The target is an ACT domain-containing protein.

Target sequence: MRQFEVVIENRIGALADVCEVLARAKVNIKAISTELRDGIGIIKVITDDEDVTRKALGNAQLDFSEYEIIPVRLMDRPGELARLARSLANLGIDIESVFMTNRDAGTAEIAFKVSNLNEARKLLK

Starting binder: SKQQSAEEVLEAYRRARKVLEPDEEVFQSLPPREDGSLVLLVRSKDGSAKAFVFLDGKMRVEEV

All structures and binding effects here are model predictions, so experiments could tell a different story.

Problem: The binder's A6, in its first helix, nestles against the target's L22, A23 and I29, with a backbone hydrogen bond to V27. Is A6->M predicted to bind better or worse?

Solution: Far worse. The model cannot place the binder reliably, probably because methionine is too long for this snug spot.

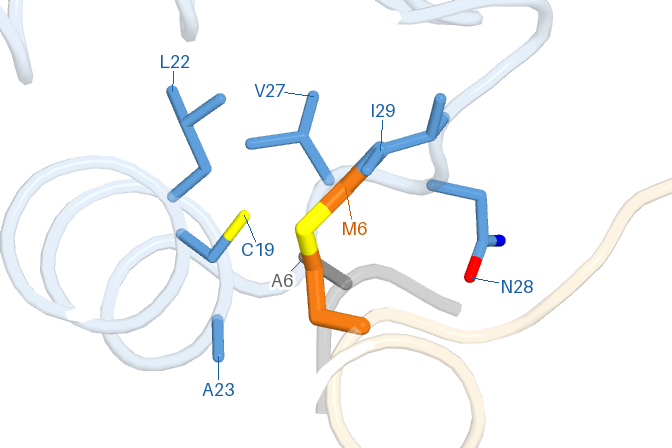
A6->M near target L22, A23 and I29, with the old side chain gray, the new one orange and target residues blue. Each close-up shows one of several predicted models, with close polar atoms joined by dashes; the text follows the consensus of the predictions, so the two can differ.

Problem: Would A6->S, V9->R and S29->Y give a better predicted binder? Binder A6 and V9 both touch target I29, while strand residue S29 pairs its backbone with target I32.

Solution: No, a much worse one, with no dependable pose. Polar groups on a greasy helix face may be costly, though no mutation is isolated.

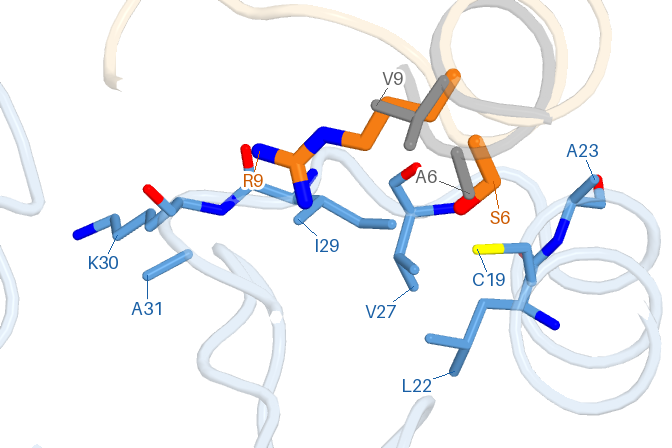
A6->S and V9->R near target L22 and I29, overlaid on the earlier pose.

Problem: The binder's loop residue Q4 shares a backbone hydrogen bond with target I29. True or false: Q4->F weakens predicted binding.

Solution: False, it strengthens it, and this design becomes the template. F4 keeps the bond. Binder Q3 moves from target N28 to K30, S5 releases N28, and E25 and V26 reach target L36 and L15. The ring gains no contact itself, so its benefit may be indirect.

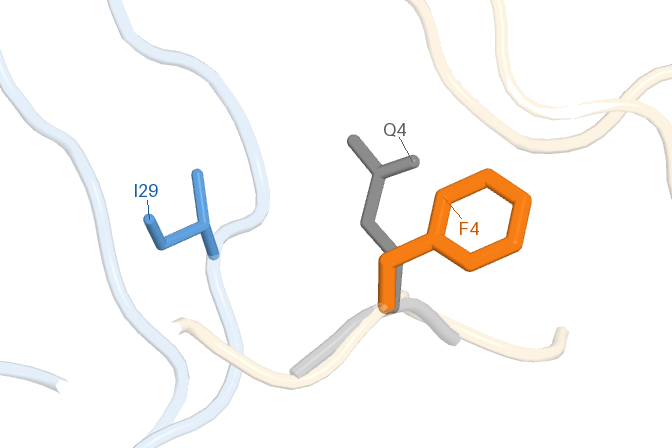
Q4->F beside target I29.

Problem: Are Q3->E, F27->S and L55->P bad news? Binder Q3 rests on target K30, F27 pairs its strand backbone with target T34, and loop residue L55 has no lasting target contact.

Solution: Yes, predicted binding suffers badly. The pose becomes uncertain, leaving no contacts to explain the loss.

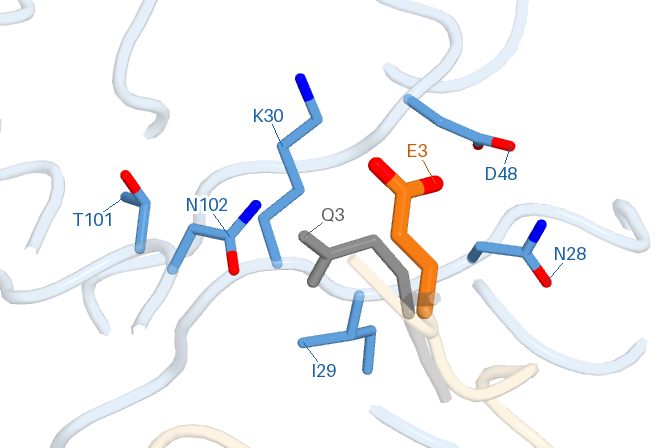
Q3->E near target N28, K30 and D48.

Problem: P32, in the binder's first strand, only grazes target R103. Would you expect P32->Y to help?

Solution: It is predicted to hinder binding, and no reliable pose emerges. Removing proline frees the backbone, which this template may tolerate poorly.

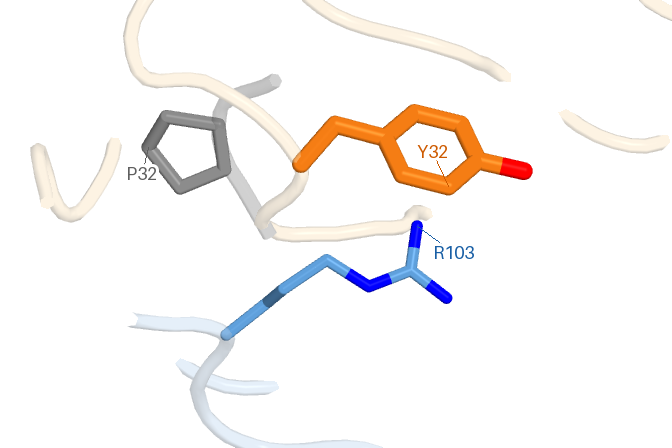
P32->Y beside target R103.

Problem: Binder Q3 touches target K30, helix residue Y13 lies on L15 and A16, and strand residue Q28 meets S33 and F99. Do Q3->E, Y13->F and Q28->M make predicted binding better or worse?

Solution: Worse. The binder has no settled placement, and the cause could lie with any of the three.

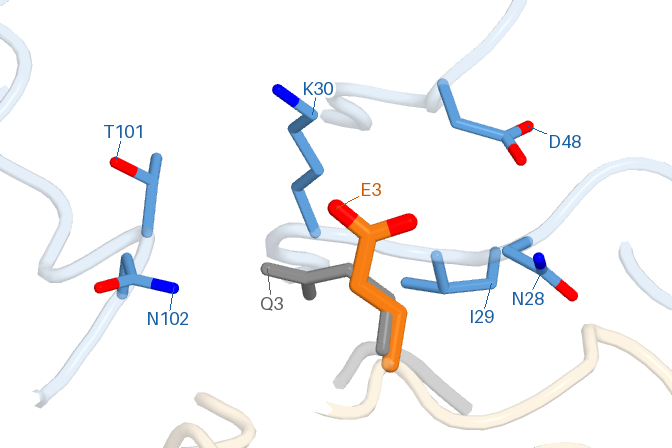
Q3->E with target K30 and D48 nearby.

Problem: Would Q3->E and Y13->F with P32->Y make a better binder? The original residues touch target K30, the L15 and A16 patch, and, lightly, R103.

Solution: No, a far worse one is predicted, again without a trustworthy pose. The drop exceeds that of P32->Y alone, suggesting the other pair adds a cost.

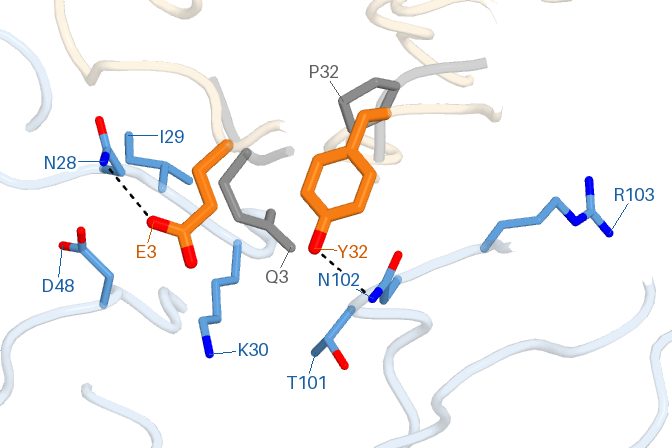
Q3->E and P32->Y near target K30 and R103.

Problem: Now take just Q3->E and Y13->F, at the binder's contacts with target K30 and with L15 and A16. True or false: predicted binding weakens.

Solution: True. E3 forms a salt bridge with target K30 but also approaches the negative D48, which may offset the attraction. F13, lacking tyrosine's hydroxyl, keeps target L15 and trades A16 for C19. Either mutation could be responsible.

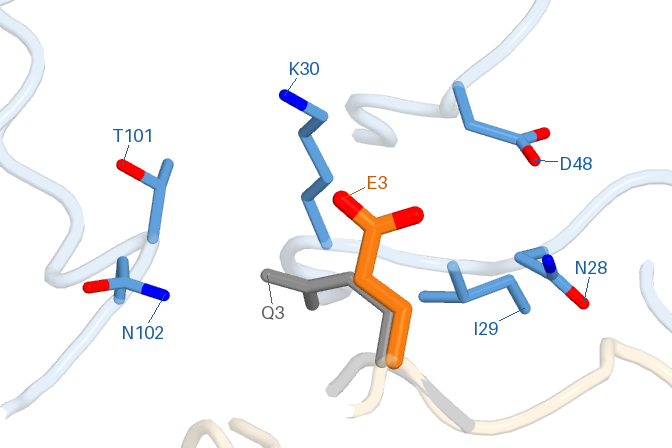
Q3->E among target N28, K30 and D48.

Problem: Is A6->F bad news where the binder's alanine tucks against target L22, A23 and I29?

Solution: Yes, predicted binding falls sharply and the pose is unreliable. Methionine and phenylalanine are both hydrophobic, so size is the likely problem.

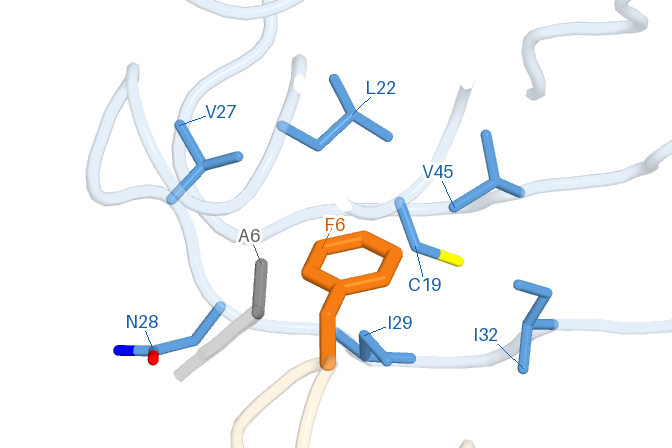
A6->F near target L22, V27 and I29.

Problem: On the binder's helix, V9 touches target I29, and L10 lies across A16, C19 and E20. Should V9->R with L10->Y help?

Solution: No, the pair is predicted to hinder binding severely, with no clear docking position. A long charged chain and a broad ring may both crowd the meeting of the two helices.

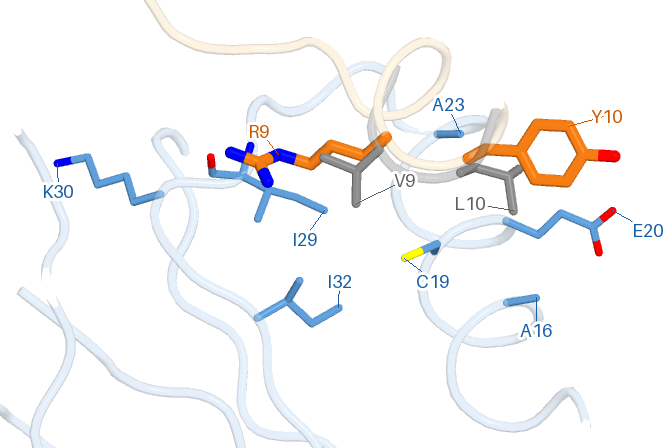
V9->R and L10->Y near target C19, E20 and I29, overlaid on the earlier pose.

Problem: Binder Q3 touches target K30, loop residue V26 touches L15, and Q28 touches S33 and F99. Are Q3->E, V26->P and Q28->M better or worse together?

Solution: Predicted binding improves, making this the template. E3 touches target N28 and forms a salt bridge with K30, despite nearby D48. P26 only skims L15, and M28 keeps S33.

Binder Y13 leaves target L15 and hydrogen-bonds to the G13 backbone. Binder R43 bonds to the target's T34 backbone, while E25 loses L36 and S29 loses a bond to I32. Proline may stiffen the loop helpfully, but the credit belongs to the set.

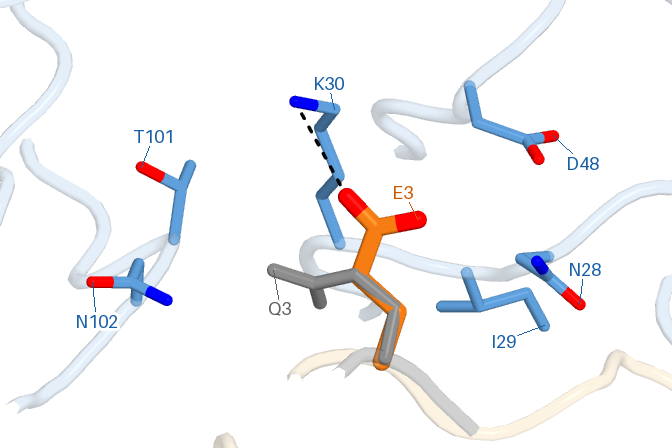
Q3->E beside target N28, K30 and D48.

Problem: Binder F27 pairs its backbone with target T34, and M28 rests on S33. Would F27->M with M28->L improve predicted binding?

Solution: No, it gets much worse. M27 loses the pairing, and L28 only brushes target I32 and S33. Binder Y13 regains L15, but the Y13 and R43 hydrogen bonds vanish. The strand seems to have loosened.

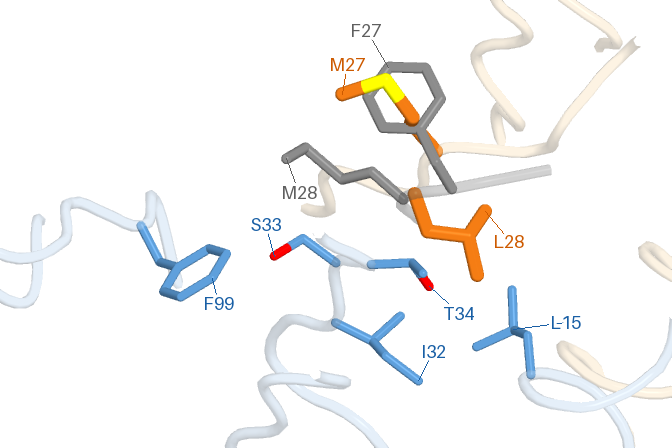
F27->M and M28->L near target I32, S33 and T34.

Problem: Binder L10 covers target A16, C19 and E20, while loop residue P22 grazes I12. True or false: L10->I with P22->A weakens predicted binding.

Solution: True, greatly, and the pose is uncertain. Isoleucine branches nearer the backbone and may fit this helix poorly, or alanine may leave the loop too flexible.

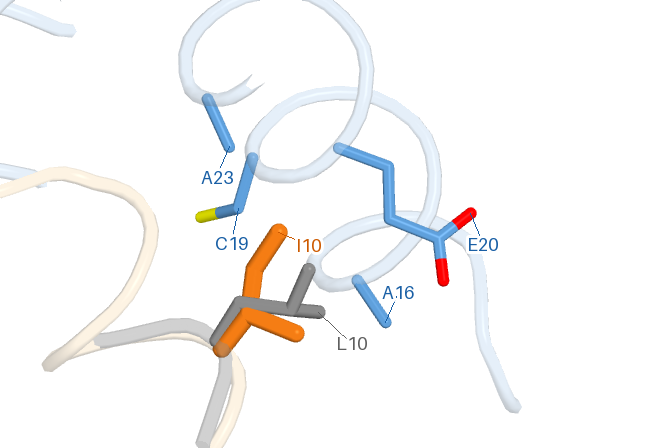
L10->I facing target A16, C19 and E20.

Problem: Are F27->Y, P32->L and E34->Q bad news? Binder F27 pairs with target T34, P32 skims R103, and loop residue E34 now has no stable contact.

Solution: Yes, predicted binding declines. Y27 keeps the pairing, L32 bonds through its backbone to target R103, and Q34 touches R103 and hydrogen-bonds to D76. However, binder E3 swaps its K30 salt bridge for a hydrogen bond to N28, and P31 leaves target M100. Those losses may outweigh the gains.

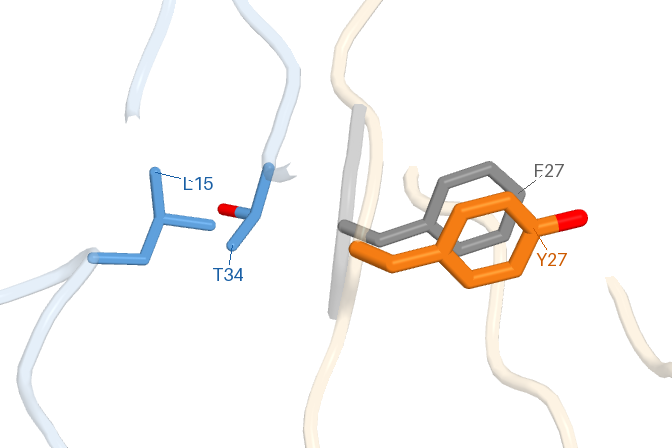
F27->Y near target L15 and T34.

Problem: Would you expect P32->Y with E34->S to help? Binder P32 lightly contacts target R103, and E34 holds nothing steadily.

Solution: Yes, it is predicted to help, and this becomes the template. Y32 bonds through its backbone to target R103, and S34 rests against D104. Binder S5 regains its bond to N28, while E3 lies less closely against K30 and R43 releases T34.

Unlike proline, tyrosine has a backbone NH to offer, and serine avoids placing negative charge near D104. Since P32->Y alone hurt an earlier template, its value seems to depend on context.

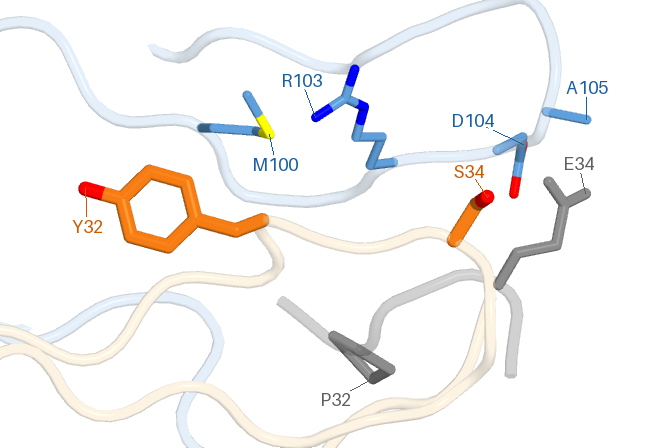
P32->Y and E34->S near target R103 and D104.

Problem: Binder F27 and S29 pair with the backbone of target T34 and I32, while M59, in the fourth strand, has no regular contact. Do F27->S, S29->T and M59->I raise or lower predicted binding?

Solution: They lower it steeply. Both pairings survive and T29 adds contact with I32, but binder S5 loses target N28 and S34 loses D104. These modest changes hardly explain so large a drop.

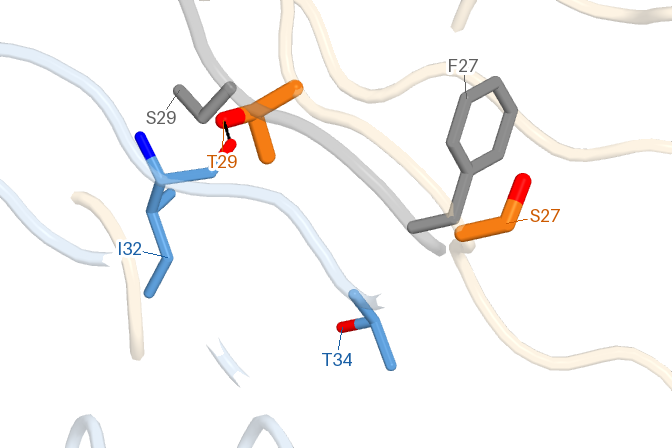
F27->S and S29->T along target I32 and T34.

Problem: Binder Y13 touches target A16 and hydrogen-bonds to the G13 backbone. Would Y13->F alone give a better predicted binder?

Solution: No, a far worse one, with no reliable pose. Only the hydroxyl is removed, so it probably helps seat the ring at this polar edge. Every earlier design with F13 also lost ground.

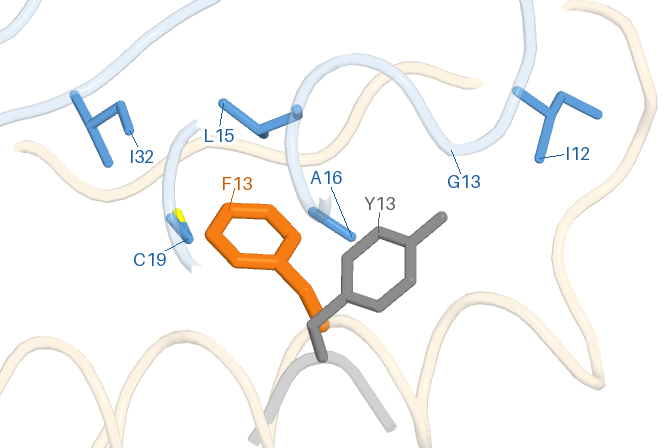
Y13->F near target G13, L15 and A16.

Problem: Binder F27 pairs with target T34, strand residue P31 lies against M100, T101 and N102, and L55 makes no steady contact. True or false: F27->S, P31->D and L55->P weaken predicted binding.

Solution: False, it strengthens, and all three are kept. S27 only brushes target T34 and L36, D31 skims M100, and P55 still holds nothing. Binder E25 gains target R11 and the A14 backbone, and Y13 trades its G13 bond for L15. E3 loses its salt bridge, and M28 leaves S33.

The binder's strand slips by one residue, so M28 and L30 now pair with target T34 and I32. That shift may explain the gain, as F27->S appears in two losing designs, one alongside L55->P.

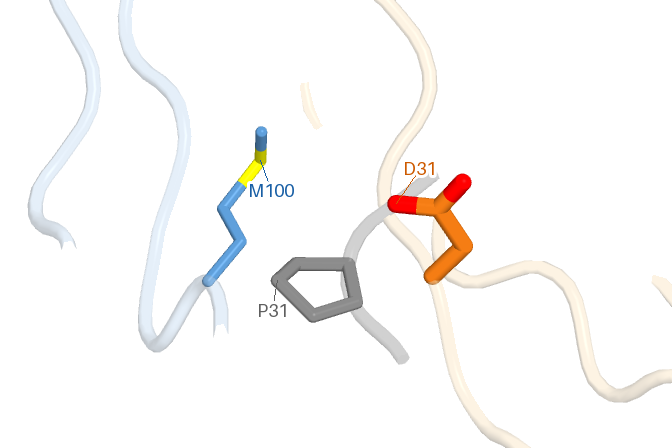
P31->D near target M100, with the old binder overlaid on the new pose.

This last design is the best overall, with a confidently modelled interface and far better predicted binding than the start.

Final binder: SKEFSAEEVLEAYRRARKVLEPDEEPSMSLDYRSDGSLVLLVRSKDGSAKAFVFPDGKMRVEEV

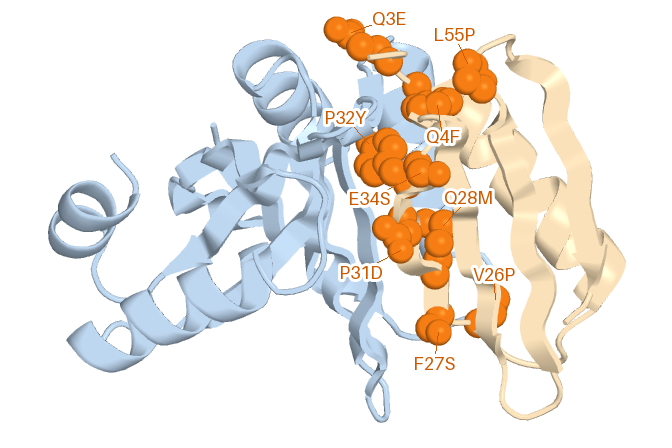
The final complex, with the target pale blue, the binder pale orange and side chains changed from the start as orange spheres.

The predictions favor a close-fitting helix face: a small alanine at binder position 6 against target L22, A23 and I29, valine at 9 on I29, leucine at 10 across A16, C19 and E20, and tyrosine at 13 over L15 and A16. Just before the helix, binder residues 3 to 5 hydrogen-bond to target N28 and I29, with phenylalanine preferred to glutamine at 4.

They also favor backbone pairing with the target's strand at I32 and T34, supported by hydrophobic binder residues M28 and L30. At one end, the binder's E25 accepts hydrogen bonds from the target backbone at G13 to L15. At the other, its Y32 spreads over target M100 to R103.

The changes to avoid are bulk at position 6 and loss of the hydroxyl at 13. Arginine at 9 and replacements for L10 also look risky, though they appear only in combinations. Mutations at 27 and 32 succeed or fail with their surroundings, so they are best judged together with their neighbors.